Target, a bacterial RNA-binding S4 domain-containing protein: MQTSQVKIATEFIKLDALLKFSGVMETGGEAKEAIQGGKVRVNGEVCTMRGKKLRPGDVVELSGVRLTVQ

Starting nanobody, numbered sequentially along the chain: EVQLVESGGGLVQAGGSLRLSCAASGFTFSITPMYWYRQAPGKEREWVAAINPNGYALYADSVKGRFTISRDNSKNTVYLQMNSLKPEDTAVYYCNVFVNISSSISRDYWGQGTQVTVSS

The structures and effects on binding described here are a model's predictions, presumably reasonable but not measured.

## Variant 1: Y35F and S102T

The binder's Tyr35, in CDR1, packed against target Lys7 and Phe21 and hydrogen-bonded to the Lys7 backbone, while Ser102 in CDR3 only grazed target Gln5. Together, Y35F and S102T were predicted to boost binding, and this variant became the reference. Phe35 lost the hydrogen bond but kept the packing, Thr102 stayed peripheral, and the binder's framework Tyr37 now packed against Lys7. The Tyr35 hydroxyl seemed dispensable, though neither change could be credited alone.

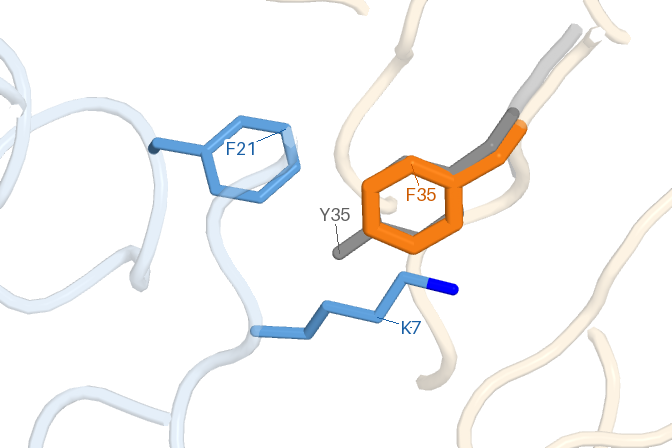
Y35F is shown near target Lys7 and Phe21, with the old side chain gray, the new one orange and target residues blue. In every panel, a dashed line is a polar contact in that particular model; some don't hold up in repeat predictions, and the text doesn't count them.

## Variant 2: N52R

N52R replaced a CDR2 asparagine that lay against target Phe21 and hydrogen-bonded to the backbone of Lys20 and Phe21. Predicted affinity fell sharply. The model could not place this binder reliably, perhaps because a long, positive side chain had no room so close to the target's helix.

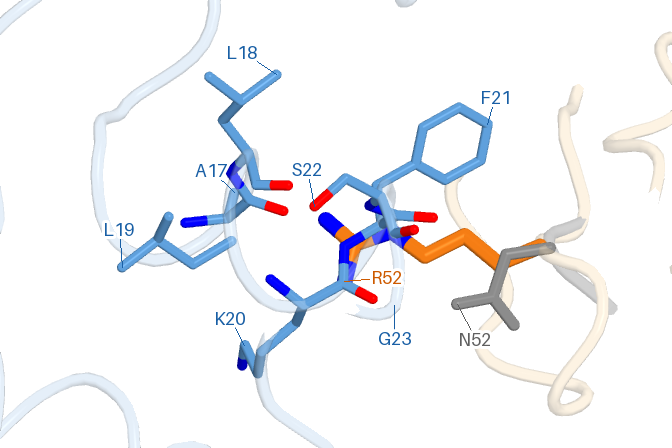
N52R is laid onto the earlier design's pose, beside target residues Ala17 through Gly23.

## Variant 3: S104P

Ser104 in CDR3 merely brushed target Gln5. S104P was predicted to destabilize the complex. Pro104 was just as peripheral, but the binder's Tyr37 lost its hydrogen bond and packing with target Lys7, and its Phe98 stopped packing against Gln5. Proline restricts the backbone, so it may have reshaped the loop and disturbed contacts elsewhere.

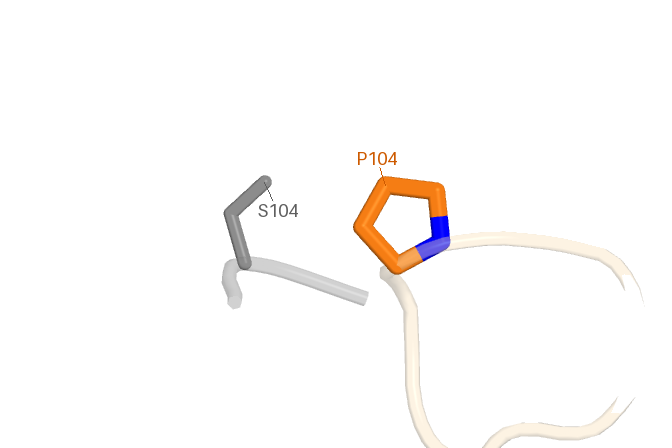
S104P is shown with the old binder laid onto the new pose and no target residue near enough to draw.

## Variant 4: P33V and N52Q

Pro33 in CDR1 and Asn52 in CDR2 both rested on target Phe21, and Asn52 also bonded to the target backbone. The pair P33V and N52Q was far inferior by the score, with no dependable binding mode. Glutamine may have been too long, or CDR1 may have needed proline's rigidity; the two effects were not separated.

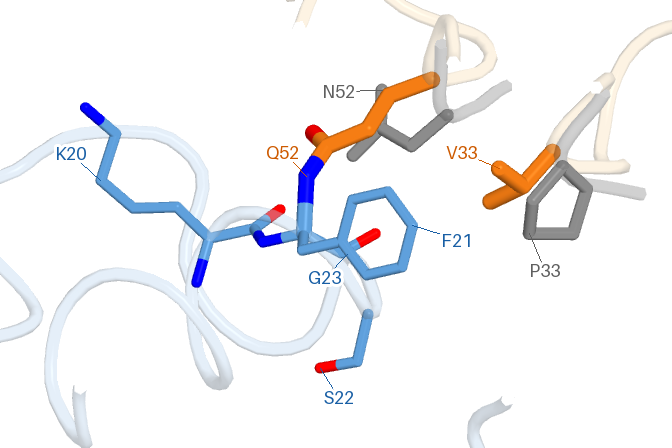
N52Q and P33V are shown near target Lys20, Phe21, Ser22 and Gly23.

## Variant 5: S106N

S106N altered a CDR3 serine that had only marginal contact with target Gln5. It was predicted to be strongly deleterious, and the binder's placement became uncertain. So faint a contact did not explain so large an effect.

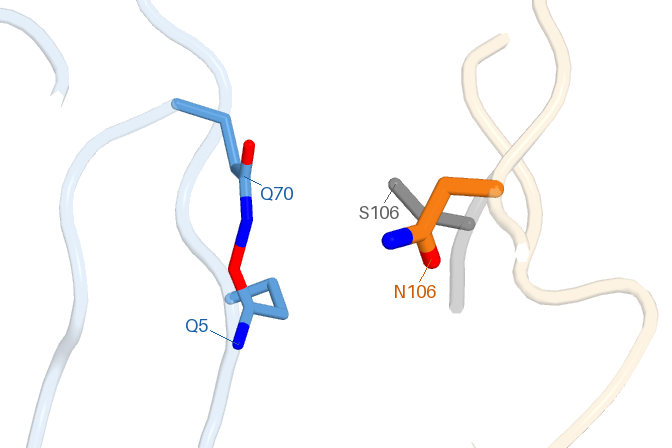
S106N is shown near target Gln5 and Gln70.

## Variant 6: L58R

Leu58 in CDR2 packed against the ring of target Phe21. L58R was predicted to diminish binding greatly, and no convincing complex emerged. Arginine probably brought a charge, costly to strip of water, into a nonpolar contact.

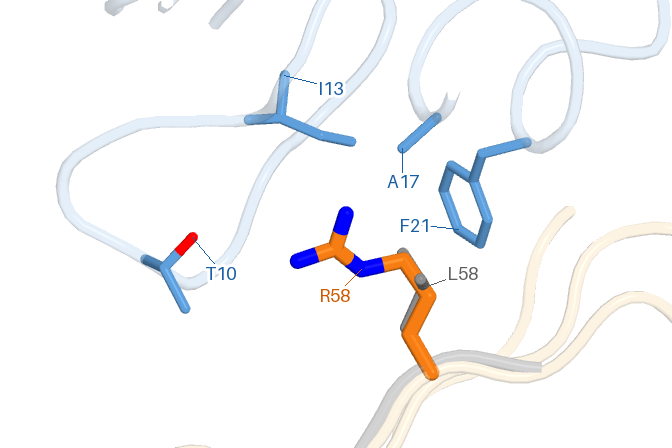
L58R is laid onto the earlier design's pose, beside target Thr10, Ile13, Ala17 and Phe21.

## Variant 7: F35Y and I51F

F35Y restored the starting tyrosine where Phe35 packed against target Lys7 and Phe21, and I51F enlarged a CDR2 residue that hardly reached Phe21. Predicted affinity dropped steeply, leaving the docking unresolved. Since the starting design had accommodated Tyr35, the bulky Phe51 was the likelier cause, though it was not tested alone.

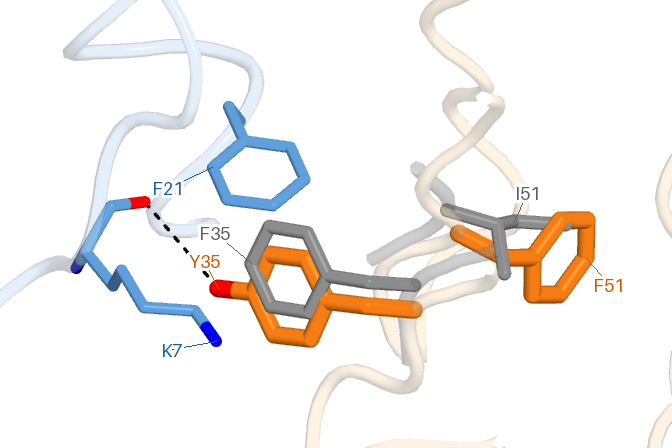
F35Y and I51F are shown near target Lys7 and Phe21.

## Variant 8: Y56T and F98Q

Tyr56 in CDR2 lay against target Lys20 and Phe21, and Phe98 in CDR3 covered target Gln5, Lys7 and Gln70. Combining Y56T and F98Q was predicted to destabilize the complex severely. The model found no trustworthy arrangement, plausibly because smaller polar groups could not replace the broad packing surfaces of the rings. Either loss might have sufficed.

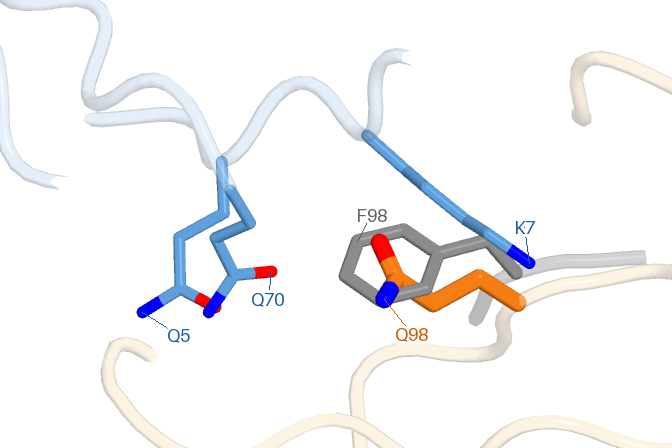
F98Q is shown near target Gln5, Lys7 and Gln70.

## Variant 9: S106W

S106W put the largest side chain where the binder's Ser106 skimmed target Gln5. This variant was far inferior by the score and could not be docked with confidence. With asparagine also disfavored, the position may have needed a small residue, perhaps to preserve the shape of CDR3.

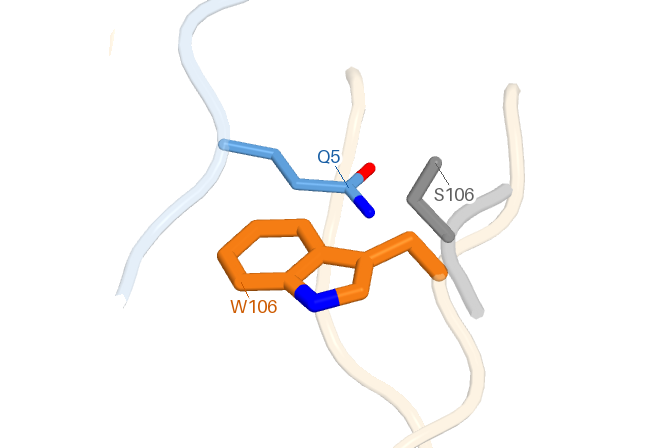
S106W is shown near target Gln5.

## Variant 10: L58M

L58M exchanged the binder's branched leucine, which sat against target Phe21, for an unbranched side chain. Predicted affinity rose, and the change joined Y35F and S102T in the reference. Met58 kept the Phe21 contact and also reached target Ile13. Flexible like arginine but uncharged, methionine probably fitted this hydrophobic patch more fully.

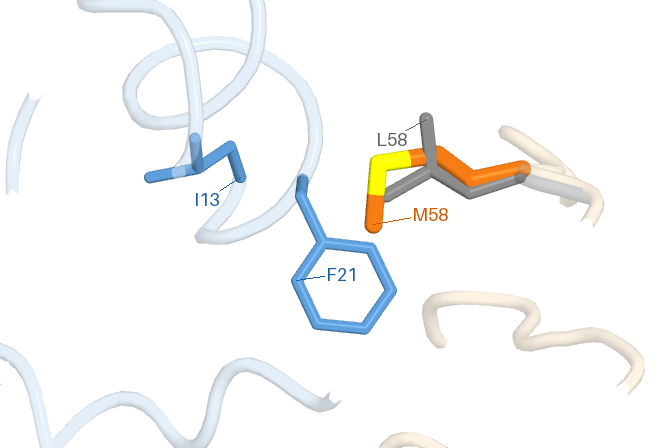
L58M is shown near target Ile13 and Phe21.

## Variant 11: Y56D

The binder's Tyr56 leaned on target Lys20 and Phe21. Y56D was predicted to diminish binding drastically, and no reliable complex was modelled. Aspartate might in principle have paired with Lys20, but the site apparently depended more on the ring's packing than on complementary charge.

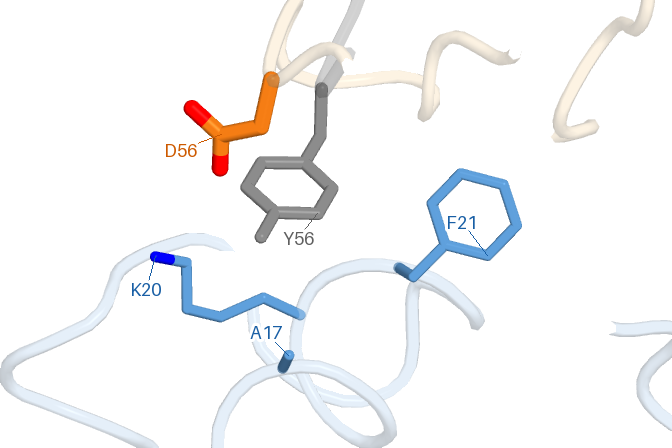
Y56D is shown near target Ala17, Lys20 and Phe21.

## Variant 12: N52G

N52G removed the CDR2 side chain that packed against target Phe21 and hydrogen-bonded to the Lys20 and Phe21 backbone. It was predicted to stabilize the complex greatly and was carried into the reference. Gly52 scarcely contacted Phe21, but the binder's Pro53 now packed against target Ser22 and Gly23, and its Tyr56 reached Ala17. Glycine probably let the loop settle closer to the helix, a fit worth more than the lost hydrogen bonds.

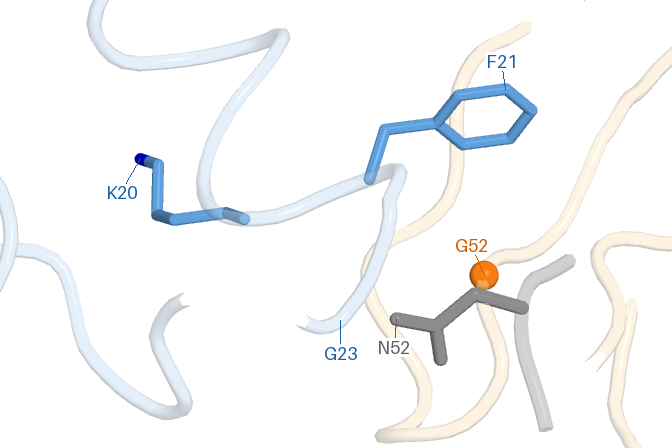
N52G is shown near target Lys20, Phe21 and Gly23.

## Variant 13: G52Y

G52Y introduced a ring where the binder's Gly52 only just met target Phe21. The change was predicted to be highly deleterious, with no credible placement of the binder. As with arginine, bulk here likely kept CDR2 from approaching the helix.

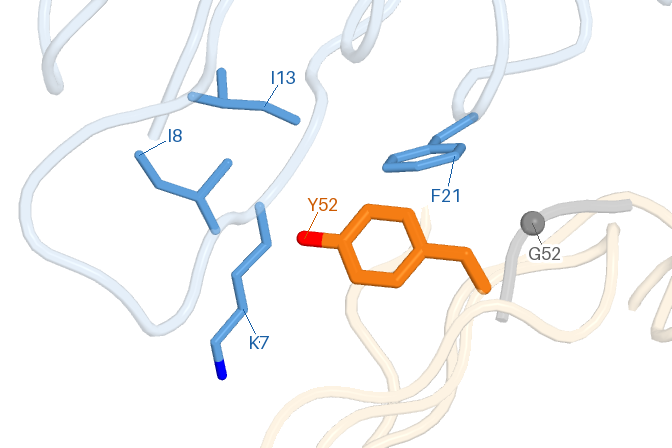
G52Y is shown near target Lys7, Ile8, Ile13 and Phe21.

## Variant 14: S103Q

Ser103 in CDR3 hydrogen-bonded through its backbone to target Gln5. S103Q was predicted to be neutral and was not kept. Gln103 made the same bond, which presumably explained why the side chain mattered little.

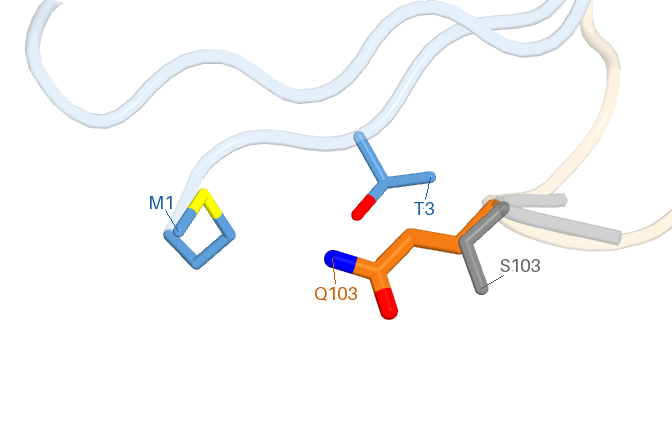
S103Q is shown near target Met1 and Thr3.

## Variant 15: P53Y and Y56I

In CDR2, Pro53 packed against target Ser22 and Gly23, and Tyr56 against Ala17, Lys20 and Phe21. With P53Y and Y56I together, predicted affinity fell a long way. Tyr53 gave up Ser22 but kept Gly23, made a backbone-to-backbone hydrogen bond with Phe21, and packed against and hydrogen-bonded to target Glu26. Ile56 retained only Lys20. The new bonds apparently could not offset the loss of the ring, the proline or both.

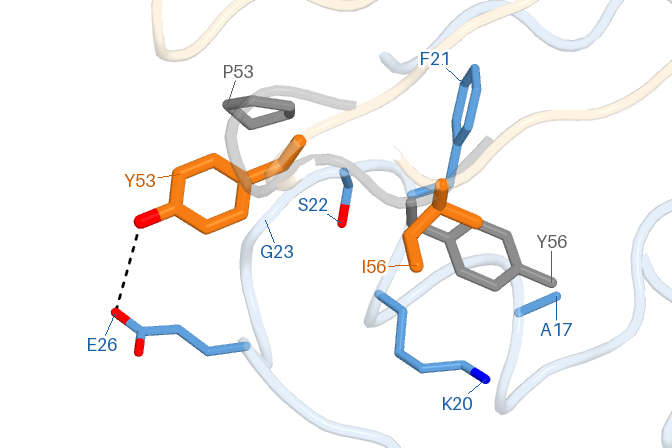
P53Y and Y56I are shown near target Ala17, Lys20, Phe21, Ser22, Gly23 and Glu26.

## Variant 16: N54Q

N54Q lengthened a CDR2 residue in glancing contact with target Gly23, Met25 and Glu26. Predicted affinity was essentially unchanged, so the reference stood. Gln54 packed against Glu26, but this contact at the rim of the interface seemed to add little.

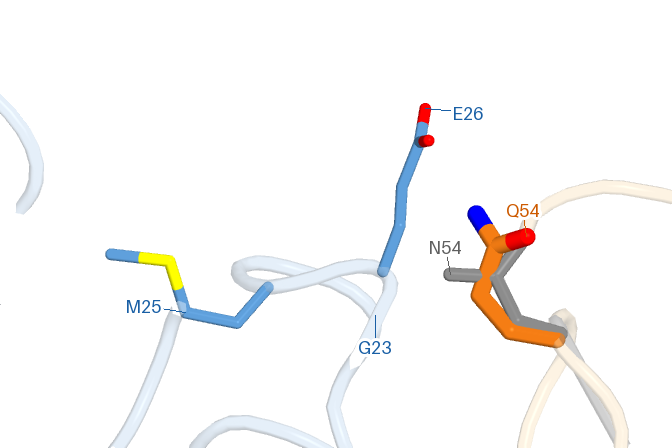
N54Q is shown near target Gly23, Met25 and Glu26.

## Variant 17: Y56F

Y56F removed the hydroxyl from the binder's ring that lay over target Ala17, Lys20 and Phe21. The variant was level with the reference by the score and was not adopted. Phe56 preserved all those contacts. Set against the results for aspartate and for the paired changes to threonine and isoleucine, this suggested that the ring was what mattered.

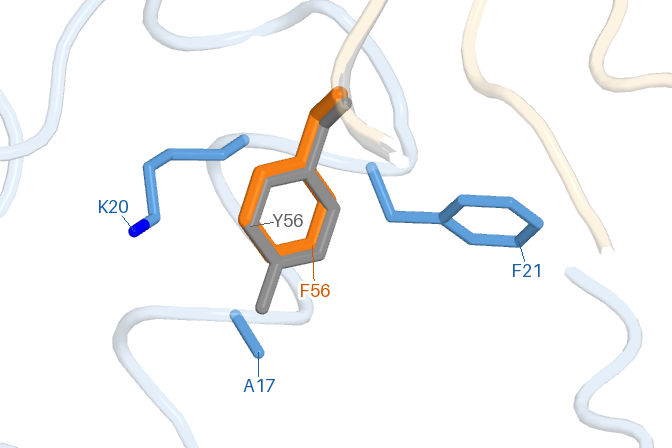
Y56F is shown near target Ala17, Lys20 and Phe21.

## What the predictions favored

The best design was variant 12, carrying Y35F, N52G, L58M and S102T. It was far superior to the start by the score, and its interface was modelled with confidence.

Its sequence: EVQLVESGGGLVQAGGSLRLSCAASGFTFSITPMFWYRQAPGKEREWVAAIGPNGYAMYADSVKGRFTISRDNSKNTVYLQMNSLKPEDTAVYYCNVFVNITSSISRDYWGQGTQVTVSS

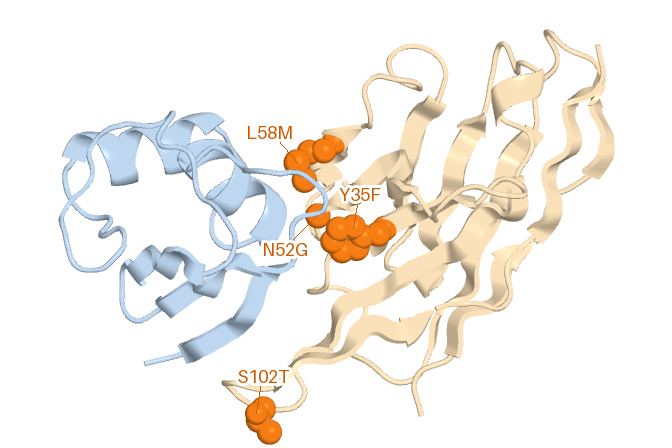
The whole final complex is shown with the target pale blue, the binder pale orange and side chains that differ from the start as orange spheres.

The predictions favored a snug, nonpolar surround for target Phe21, supplied by the binder's Pro33, Phe35, Ala50, Tyr56 and Met58. Position 56 did best with an aromatic ring, and 58 with a flexible hydrophobic side chain that reached target Ile13. Glycine was preferred at 52, with Pro53 lying against target Ser22 and Gly23.

The other anchor was the target strand bearing Gln5 and Lys7. Lys7 formed a salt bridge with the binder's Asp108 and hydrogen bonds with Tyr37 and Asn96, while Phe98 packed across both strand residues. The binder's Asn100, Ser103, Ser104 and Ser106 hydrogen-bonded to Gln5, and its framework Trp47 rested on nearby target Ala9 and Thr10. Most of these residues were never varied alone, so their importance was inferred from the modelled contacts.

Glutamine was tolerated at binder positions 54 and 103, but the predictions argued against bulk at 52, aspartate at 56, arginine at 58, proline at 104 and larger side chains at 106. Overall, they favored close packing around Phe21 and an undisturbed CDR3, even at the cost of some hydrogen bonds.